How a Small Helical Binder Meets an Anti-Sigma-Factor Antagonist

The target is an anti-sigma-factor antagonist from an unclassified gammaproteobacterium, possibly one domain of a longer protein. Proteins of this family bind anti-sigma factors and so help free sigma factors for transcription.

Target sequence: MNRIRVKNDGNKISIAIQGDFTFDLNREFRETYQSCPAGAQFEIDLRQSDYMDSAGLGMLLQLRDYAGGDSARVTITGANETIRSVLEVANFHKLFTIR

The site has three neighboring parts. One is a helical stretch with F23, D24, N26, R27 and R30, which offers an aromatic ring beside positive charge. The second runs from D53 to Q62, where small residues (S54, A55, G58) sit among larger hydrophobic ones (L57, M59, L61). The third, V86 to L95, is mostly greasy: V86, V89, A90, F92 and L95, with N91 in a loop.

The binder is an 80-residue helical minibinder.

Starting binder: MRSRRERMREYLLEAYGVLRIFYRYAERRIEELRKELERAGSGDRERRRELRRQIRISKALLRNARKEIREIEARLEALQ

A model of the two together, with the target as the first chain:
């Protein structure tokens, strides 16, 4: 099964992750968003992701840089309590929209 | 065409790059927090306490990332 699924709703690109958001996903994740326009609105759906580590945080920063840095529009959705705690500790709510 | 050694080296270099991105972010975060703590000397005890807490947590994240980077560097050196 694919660990990454993409839906393009015309205005927003939703990337759904199944499994842990850790480094072994990096190449597939990067290839996924690099196939999309840099100025696109990205939504990273973590409803089926149980765990994220420091590499996962780095992978999100890498996406933000691709998507426009300070101008990027990246939303993170569906994070469980464990992942949400990691995002909060890293102060990512100032860099991403977290819902 | 690509050997196991070459694939492992590529994997390790990519992991290194991603972890270095986070490491630089954490360094900048700690420096920003230190500057805020310096400026918060006007008697705001609760704010100073919270800033010190955030610095402590950010330093722990930095130490963990540095440990992972050192492990990757050692593995890369072993592959030459």
């Amino acid at each position: 099964m694919n660990r990454i699924r993409v839906k393009n709703d015309g205005n927003k690109i939703s990337i759904a992750i199944q499994g842990d958001f850790t480094f072994d996903l990096n190449r597939e994740f990067r290839e996924t968003y690099q196939s999309c326009p840099a100025g696109a609105q990205f939504e990273i759906d973590l409803r089926q992701s149980d765990y994220m580590d420091s590499a996962g945080l780095g992978m999100l920063l890498q996406l933000r840089d691709y998507a426009g840095g300070d101008s990027a529009r990246v939303t993170i959705t569906g994070a469980n309590e464990t992942i949400r705690s990691v995002l909060e500790v890293a102060n990512f709510h100032k860099l991403f929209t977290i819902r | 065409m690509r050997s196991r050694r070459e694939r492992m080296r590529e994997y390790l270099l990519e992991a290194y790059g991603v972890l270095r991105i986070f490491y630089r972010y954490a360094e900048r975060r700690i420096e920003e927090l230190r500057k805020e703590l310096e400026r918060a000397g006007s008697g705001d005890r609760e704010r100073r306490r919270e800033l010190r807490r955030q610095i402590r947590i950010s330093k722990a994240l930095l130490r963990n990332a540095r440990k992972e980077i050192r492990e990757i560097e050692a593995r890369l050196e072993a592959l030459q």

Its helix 1 supplies most of the contacts, and helix 2 adds a few around the target's V89. Every structure and every outcome here is computed; nothing has been measured. Each candidate is compared with the incumbent, the best design so far, and all mutations are in the binder.

1. What happens when helix 1 takes Y to D at position 25 and helix 2 takes L to Q at position 61? Computed binding goes down sharply, and the incumbent stays. Y25 packs on the target's L61, F92 and L95, and its side chain hydrogen-bonds to the backbone of A90. D25 keeps only L61, while Q61 still packs on V89. A likely reason is that a short, charged side chain suits this greasy patch poorly, though the two mutations are not separated.

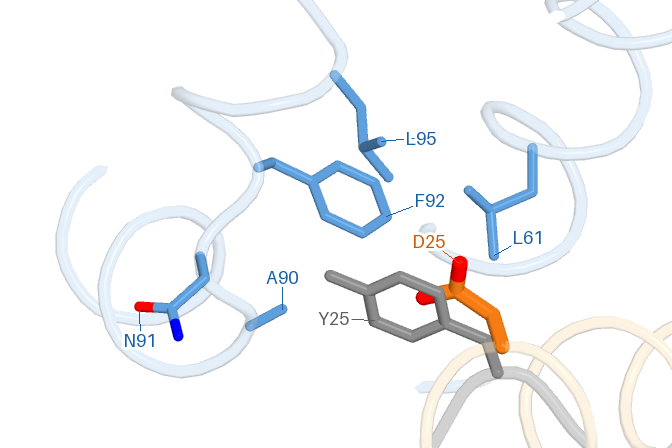
Y to D at binder position 25, with the old side chain gray, the new one orange, and target residues L61, A90, N91, F92 and L95 blue. These views use one predicted model apiece and draw its polar contacts as dashes; the text follows the consensus of the predictions, so the two can differ.

2. Would a long, positive side chain do at the same place: Y to R at position 25, joined by E to L at position 68 in helix 2? This pair is expected to hurt badly, so the incumbent is kept. The model cannot place either new side chain with confidence, so the tyrosine's contacts have no dependable replacement. E68 had only a marginal contact with S54. Arginine's charge probably sits badly among F92, L95 and L61, but the share owed to position 68 is unknown.

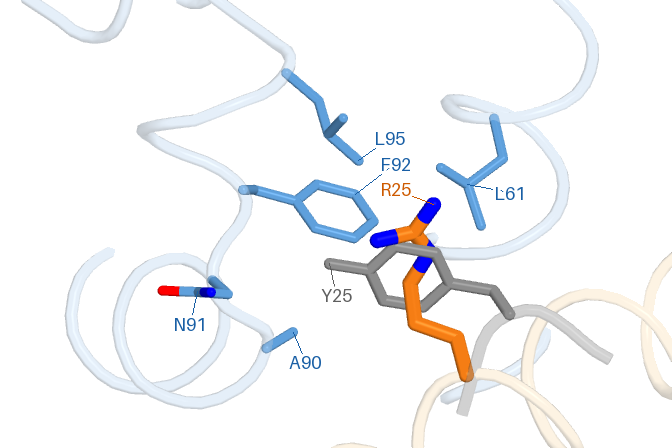
Y to R at binder position 25, near target residues L61, A90, N91, F92 and L95.

3. What does a polar side chain do in the middle of helix 1, with F to N at position 22 as the only mutation? Predicted affinity decreases by a large margin, and the candidate is dropped. F22 packs on the target's S54 and L57. N22 hydrogen-bonds to the backbone of S54 and touches L57 and G58; E68 also gains a hydrogen bond to S54, while E10 loses its salt bridge with R27. The new hydrogen bonds apparently do not repay the loss of a large hydrophobic ring.

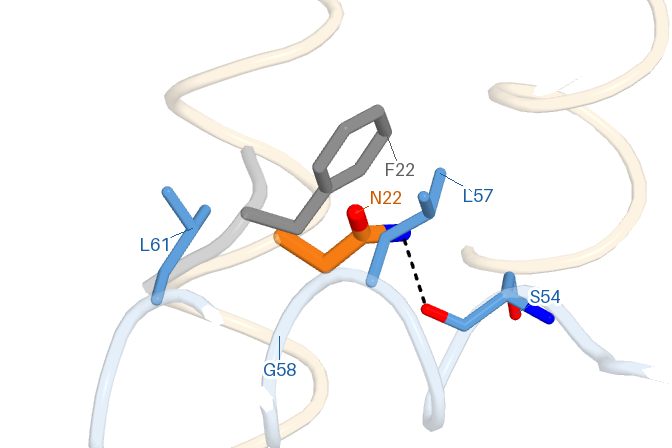
F to N at binder position 22, near target residues S54, L57, G58 and L61.

4. Can the binder take more bulk at one end and a charge at the other, with A to L at position 15 in helix 1 and L to R at position 61 in helix 2? Computed binding goes down, clearly though less drastically, and the incumbent stands. L15 packs on F23 just as A15 did. R61 packs on V86 where L61 had packed on V89. A charged side chain beside these valines is a plausible cause, but the larger residue at 15 could also contribute.

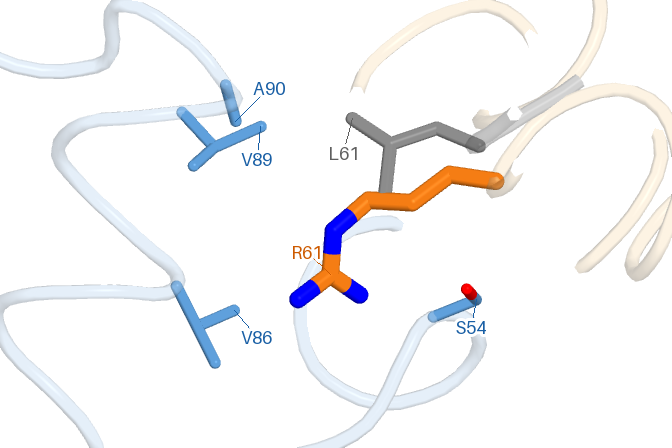
L to R at binder position 61, near target residues S54, V86, V89 and A90.

5. What if two charged residues give way to less charged ones, R to H at position 29 in helix 1 and E to Q at position 68 in helix 2? The pair is expected to help, and this candidate becomes the incumbent. R29 packs on N91; H29 packs on N91 and A90, and its side chain hydrogen-bonds to the backbone of V89. Q68 stays at the margin, near D53 and S54. Histidine's smaller, flatter side chain may suit this loop better, yet the gain belongs to the pair.

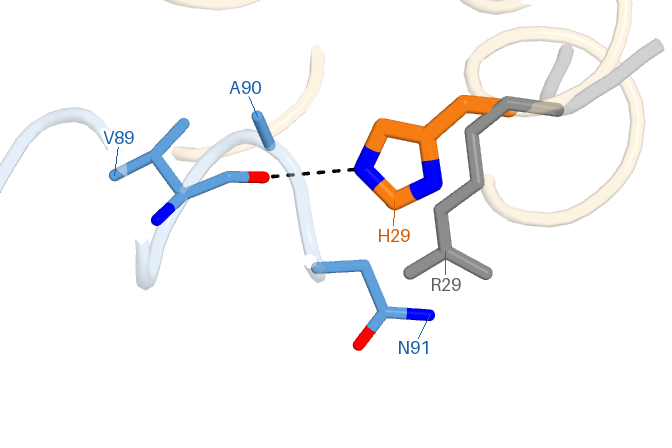
R to H at binder position 29, near target residues V89, A90 and N91.

6. Does it matter which way a hydrophobic side chain branches, as in I to L at position 57 in helix 2, made alone? Predicted affinity increases, and the mutation is carried forward. Both I57 and L57 pack on the target's V89. Around them, the binder's L61 now packs on V89 and A90, while H29 loses its hydrogen bond to V89 and its contact with A90. Perhaps leucine's different shape lets helix 2 settle better against V89, but the mixed changes in contacts do not prove it.

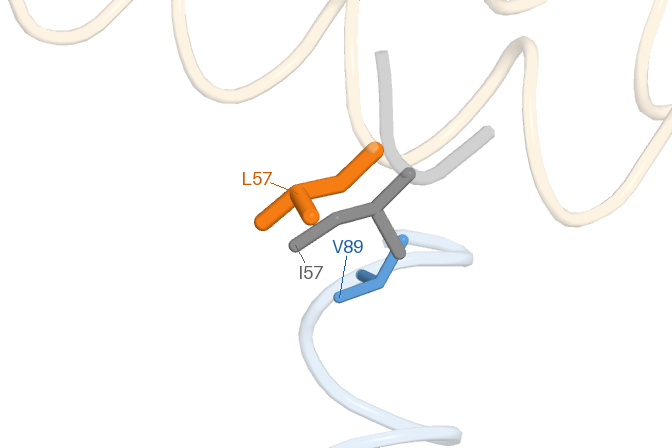
I to L at binder position 57, near target residue V89.

7. Could smaller aliphatic side chains replace two aromatic ones in helix 1, with F to V at position 22 and Y to I at position 25? Here computed binding drops steeply, and the incumbent remains. V22 still packs on S54 and L57, but I25 only grazes L61 and A90, losing F92, L95 and the hydrogen bond to A90's backbone. The whole pose shifts, and E10 and E14 both lose their salt bridges with R27. Lost aromatic bulk is the likeliest common thread; the two mutations cannot be ranked.

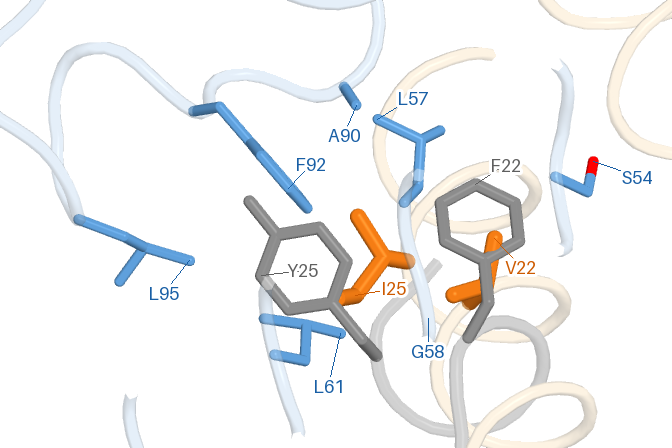
F to V at binder position 22 and Y to I at position 25, near target residues S54, L57, G58, L61, A90, F92 and L95.

8. If the negative charge is kept but its side chain shortened, E to D at position 14 in helix 1, alongside Q to I at position 68 in helix 2, what follows? A large loss is predicted, and the candidate goes no further. E14 packs on F23 and forms salt bridges with R27 and R30. D14 keeps R30, gains a hydrogen bond to N26, and loses R27 and F23. I68 has no steady contact with the target. Aspartate's shorter reach may explain the lost R27 bridge, but not necessarily the size of the drop.

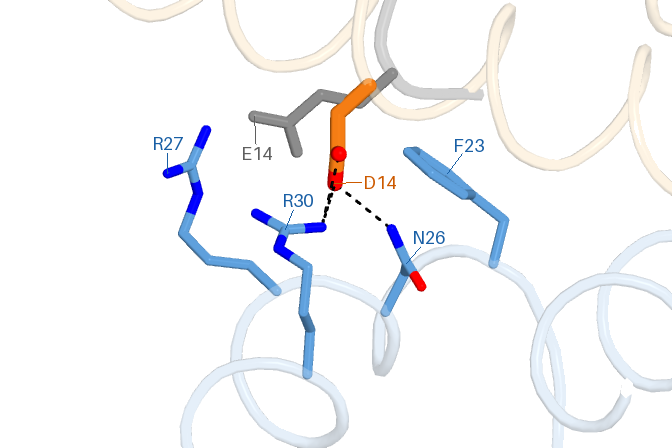
E to D at binder position 14, near target residues F23, N26, R27 and R30.

9. Is any hydrophobic residue good enough, given F to M at position 22 in helix 1 and L to I at position 61 in helix 2? The pair is expected to hurt greatly, leaving the incumbent in place. On paper little is lost: M22 still packs on S54 and L57, and I61 packs on L57, V89 and A90 while its backbone hydrogen-bonds to S54. The contacts therefore do not explain the result. One possibility is that flexible methionine is a poor stand-in for a rigid aromatic ring.

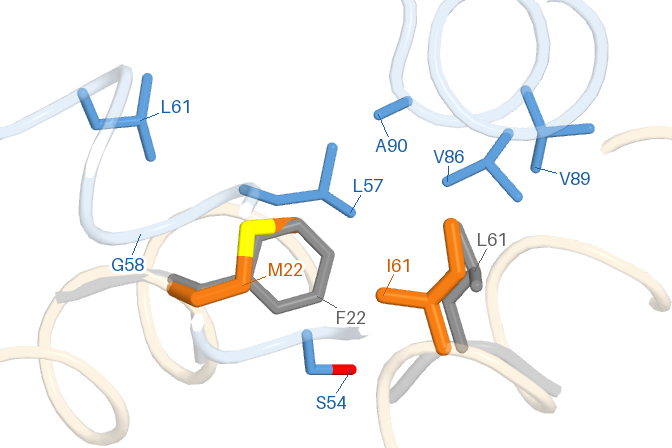
F to M at binder position 22 and L to I at position 61, near target residues S54, L57, G58, L61, V86, V89 and A90.

10. What does a much larger side chain do at a modest hydrophobic position, V to Y at position 18 in helix 1, by itself? Predicted affinity decreases severely, and the incumbent holds. V18 packs on A55, G58 and M59. Y18 reaches F23, N26, M59 and Q62 and adds a hydrogen bond to N26, but no longer packs on A55 or G58. More contacts do not mean a better score here; tyrosine is probably too bulky for the space beside those small residues.

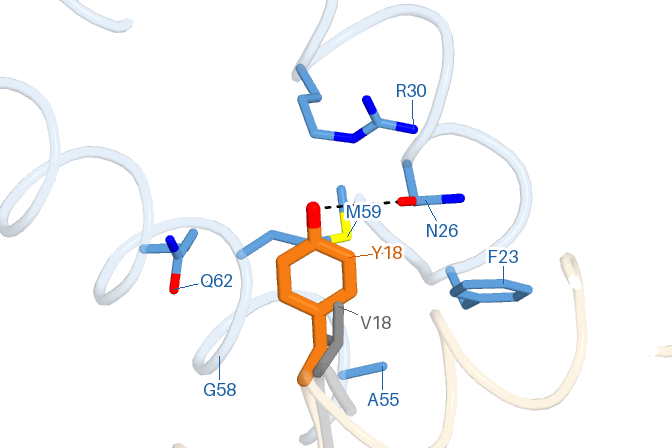
V to Y at binder position 18, near target residues F23, N26, R30, A55, G58, M59 and Q62.

11. Would unbranched bulk at that position fare differently, with V to M at 18 together with Y to L at 25, both in helix 1? No: computed binding again goes far down, and the candidate is set aside. Neither new side chain can be placed with confidence, so there are no new contacts to read. Leucine has neither the ring nor the hydroxyl of Y25, a plausible loss beside F92 and A90. What M18 does on its own remains open.

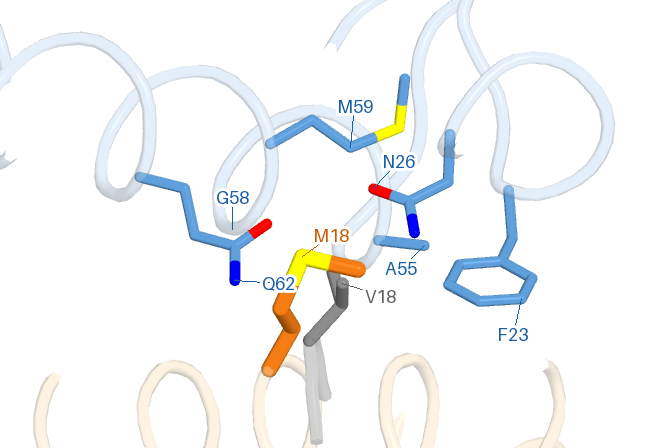
V to M at binder position 18, near target residues F23, N26, A55, G58, M59 and Q62.

12. What if position 29 returns to its original residue, H to R in helix 1, while A becomes G at position 65 in helix 2? The model expects serious harm, and H29 stays in the incumbent. R29 packs on N91, as H29 does, and G65 keeps the same marginal contact with S54 that A65 had. Only the binder's L61 loses something, its packing on A90. Such small changes do not account for the fall; glycine, which tends to loosen helices, may be part of it.

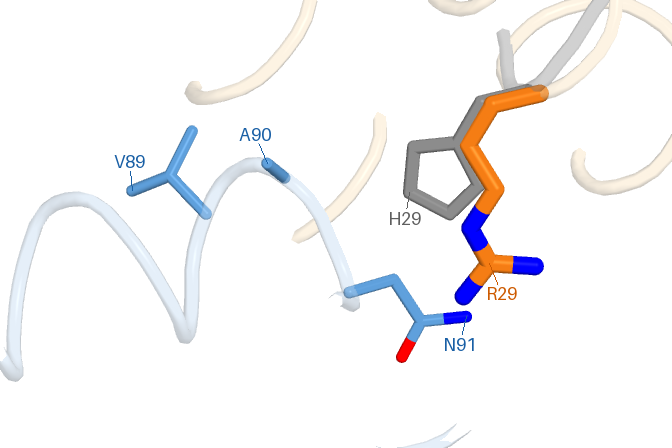
H to R at binder position 29, near target residues V89, A90 and N91.

13. Can charge be placed to match charge, with Y to R at position 11 and V to D at position 18, both in helix 1? Despite new polar contacts, predicted affinity falls heavily, and the incumbent is unchanged. Y11 packs on F23; R11 loses that, though its backbone hydrogen-bonds to N26. D18 forms a salt bridge with R30 and a hydrogen bond to Q62, and keeps G58 and M59 but not A55. Charged groups in a largely hydrophobic contact seem costly, and the salt bridge does not make up for it.

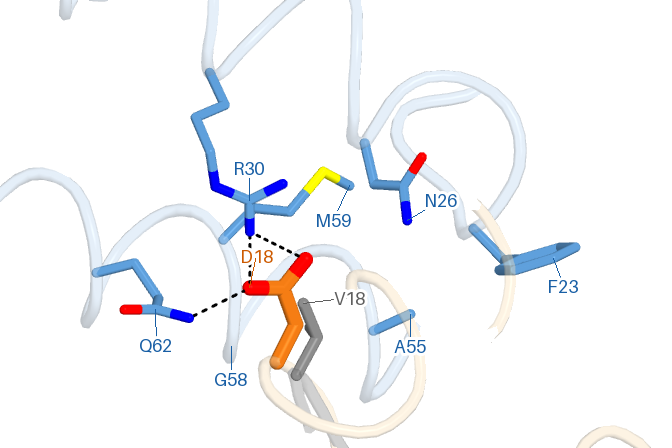
V to D at binder position 18, near target residues F23, N26, R30, A55, G58, M59 and Q62.

14. How much rests on Y11 and E14 in helix 1, if they become H and N? Computed binding stays about level, so the incumbent is retained. H11 still packs on F23, as an aromatic ring can. N14 has lost both salt bridges and only brushes N26 and R30. Elsewhere H29 hydrogen-bonds to the backbone of V89, and Q68 to D53. Those gains may offset the lost charge pairs, which evidently are not indispensable in this combination.

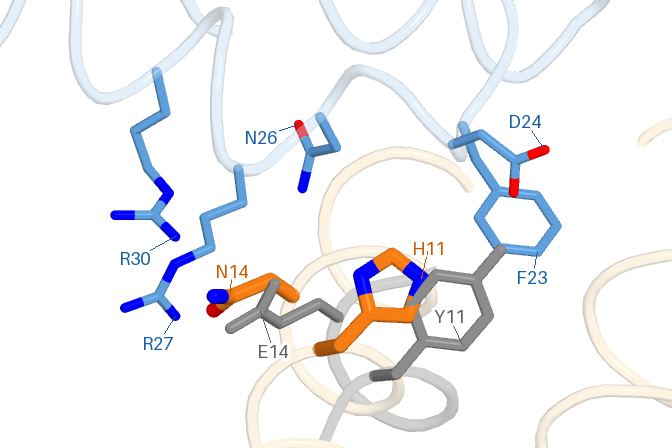
Y to H at binder position 11 and E to N at position 14, near target residues F23, D24, N26, R27 and R30.

15. What if position 11 keeps its ring but sheds the hydroxyl, Y to F in helix 1, while L becomes Q at position 62 in helix 2? Predicted affinity increases, and this candidate becomes the incumbent. F11 packs on F23 and now D24 as well. Position 62 has no steady target contact before or after. Q68 gains a hydrogen bond to D53, while V18 loses A55 and L61 loses A90. A more hydrophobic ring against F23 is a reasonable explanation, but the pair shares the credit.

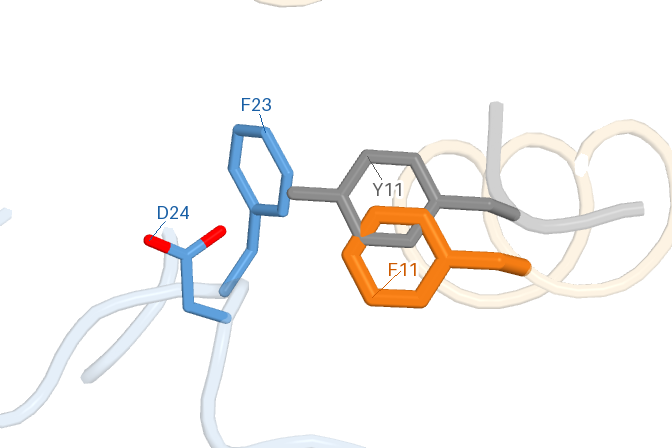
Y to F at binder position 11, near target residues F23 and D24.

16. Does removing a hydroxyl at the edge matter, with S to A at position 58 in helix 2 as the sole mutation? Essentially no change is predicted, and the incumbent keeps its place. S58 lies at the fringe of V89, and A58 does the same. The binder's L61 regains its packing on A90, with no visible benefit. A small residue swapped for another small one at the rim would be expected to matter little.

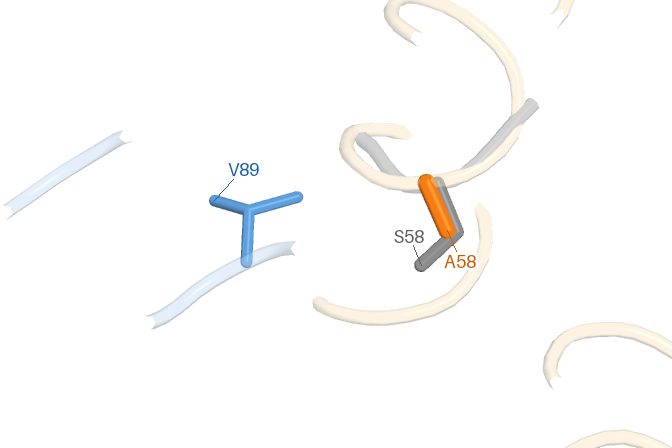
S to A at binder position 58, near target residue V89.

The best design overall is therefore the candidate with F11 and Q62, which also carries H29, Q68 and L57 from earlier steps. It is predicted to bind far better than the starting design, and its modelled interface is confident.

Final binder: MRSRRERMREFLLEAYGVLRIFYRYAERHIEELRKELERAGSGDRERRRELRRQIRLSKALQRNARKQIREIEARLEALQ

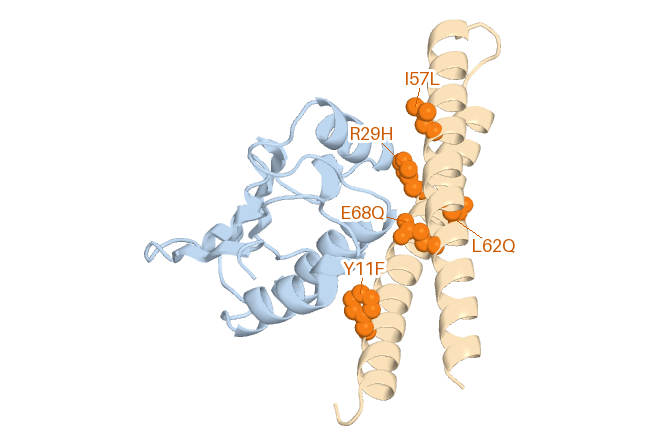
The whole final complex, with the target pale blue, the binder pale orange, and the side chains that differ from the start shown as orange spheres.

What does this target want from a binder? The predictions favor a mostly hydrophobic helix 1 with aromatic residues at set points. Position 25 calls for tyrosine, which packs on L61, A90, F92 and L95 and hydrogen-bonds to A90's backbone; D, R, I and L all came with large predicted losses, though always beside a second mutation. Position 22 favors phenylalanine against S54 and L57: N failed alone, V and M in pairs. Position 18 favors valine: Y alone was costly, as were M and D in company. Position 11 favors an aromatic ring on F23, with phenylalanine in the best design.

Helix 2 should offer leucine at 57, the clearest single gain, and probably at 61, where Q, R and I appeared only in losing pairs. Histidine at 29 and glutamine at 68 look favorable, but they arrived together. Glutamate at 10 and 14 can pair with R27, and at 14 with R30 too, yet the bridges at 14 seem replaceable.

The things to avoid, on these predictions, are charge or lost aromatic bulk in the greasy center, and oversized side chains beside A55 and G58. An added hydrogen bond or salt bridge is weak compensation for a poor hydrophobic fit.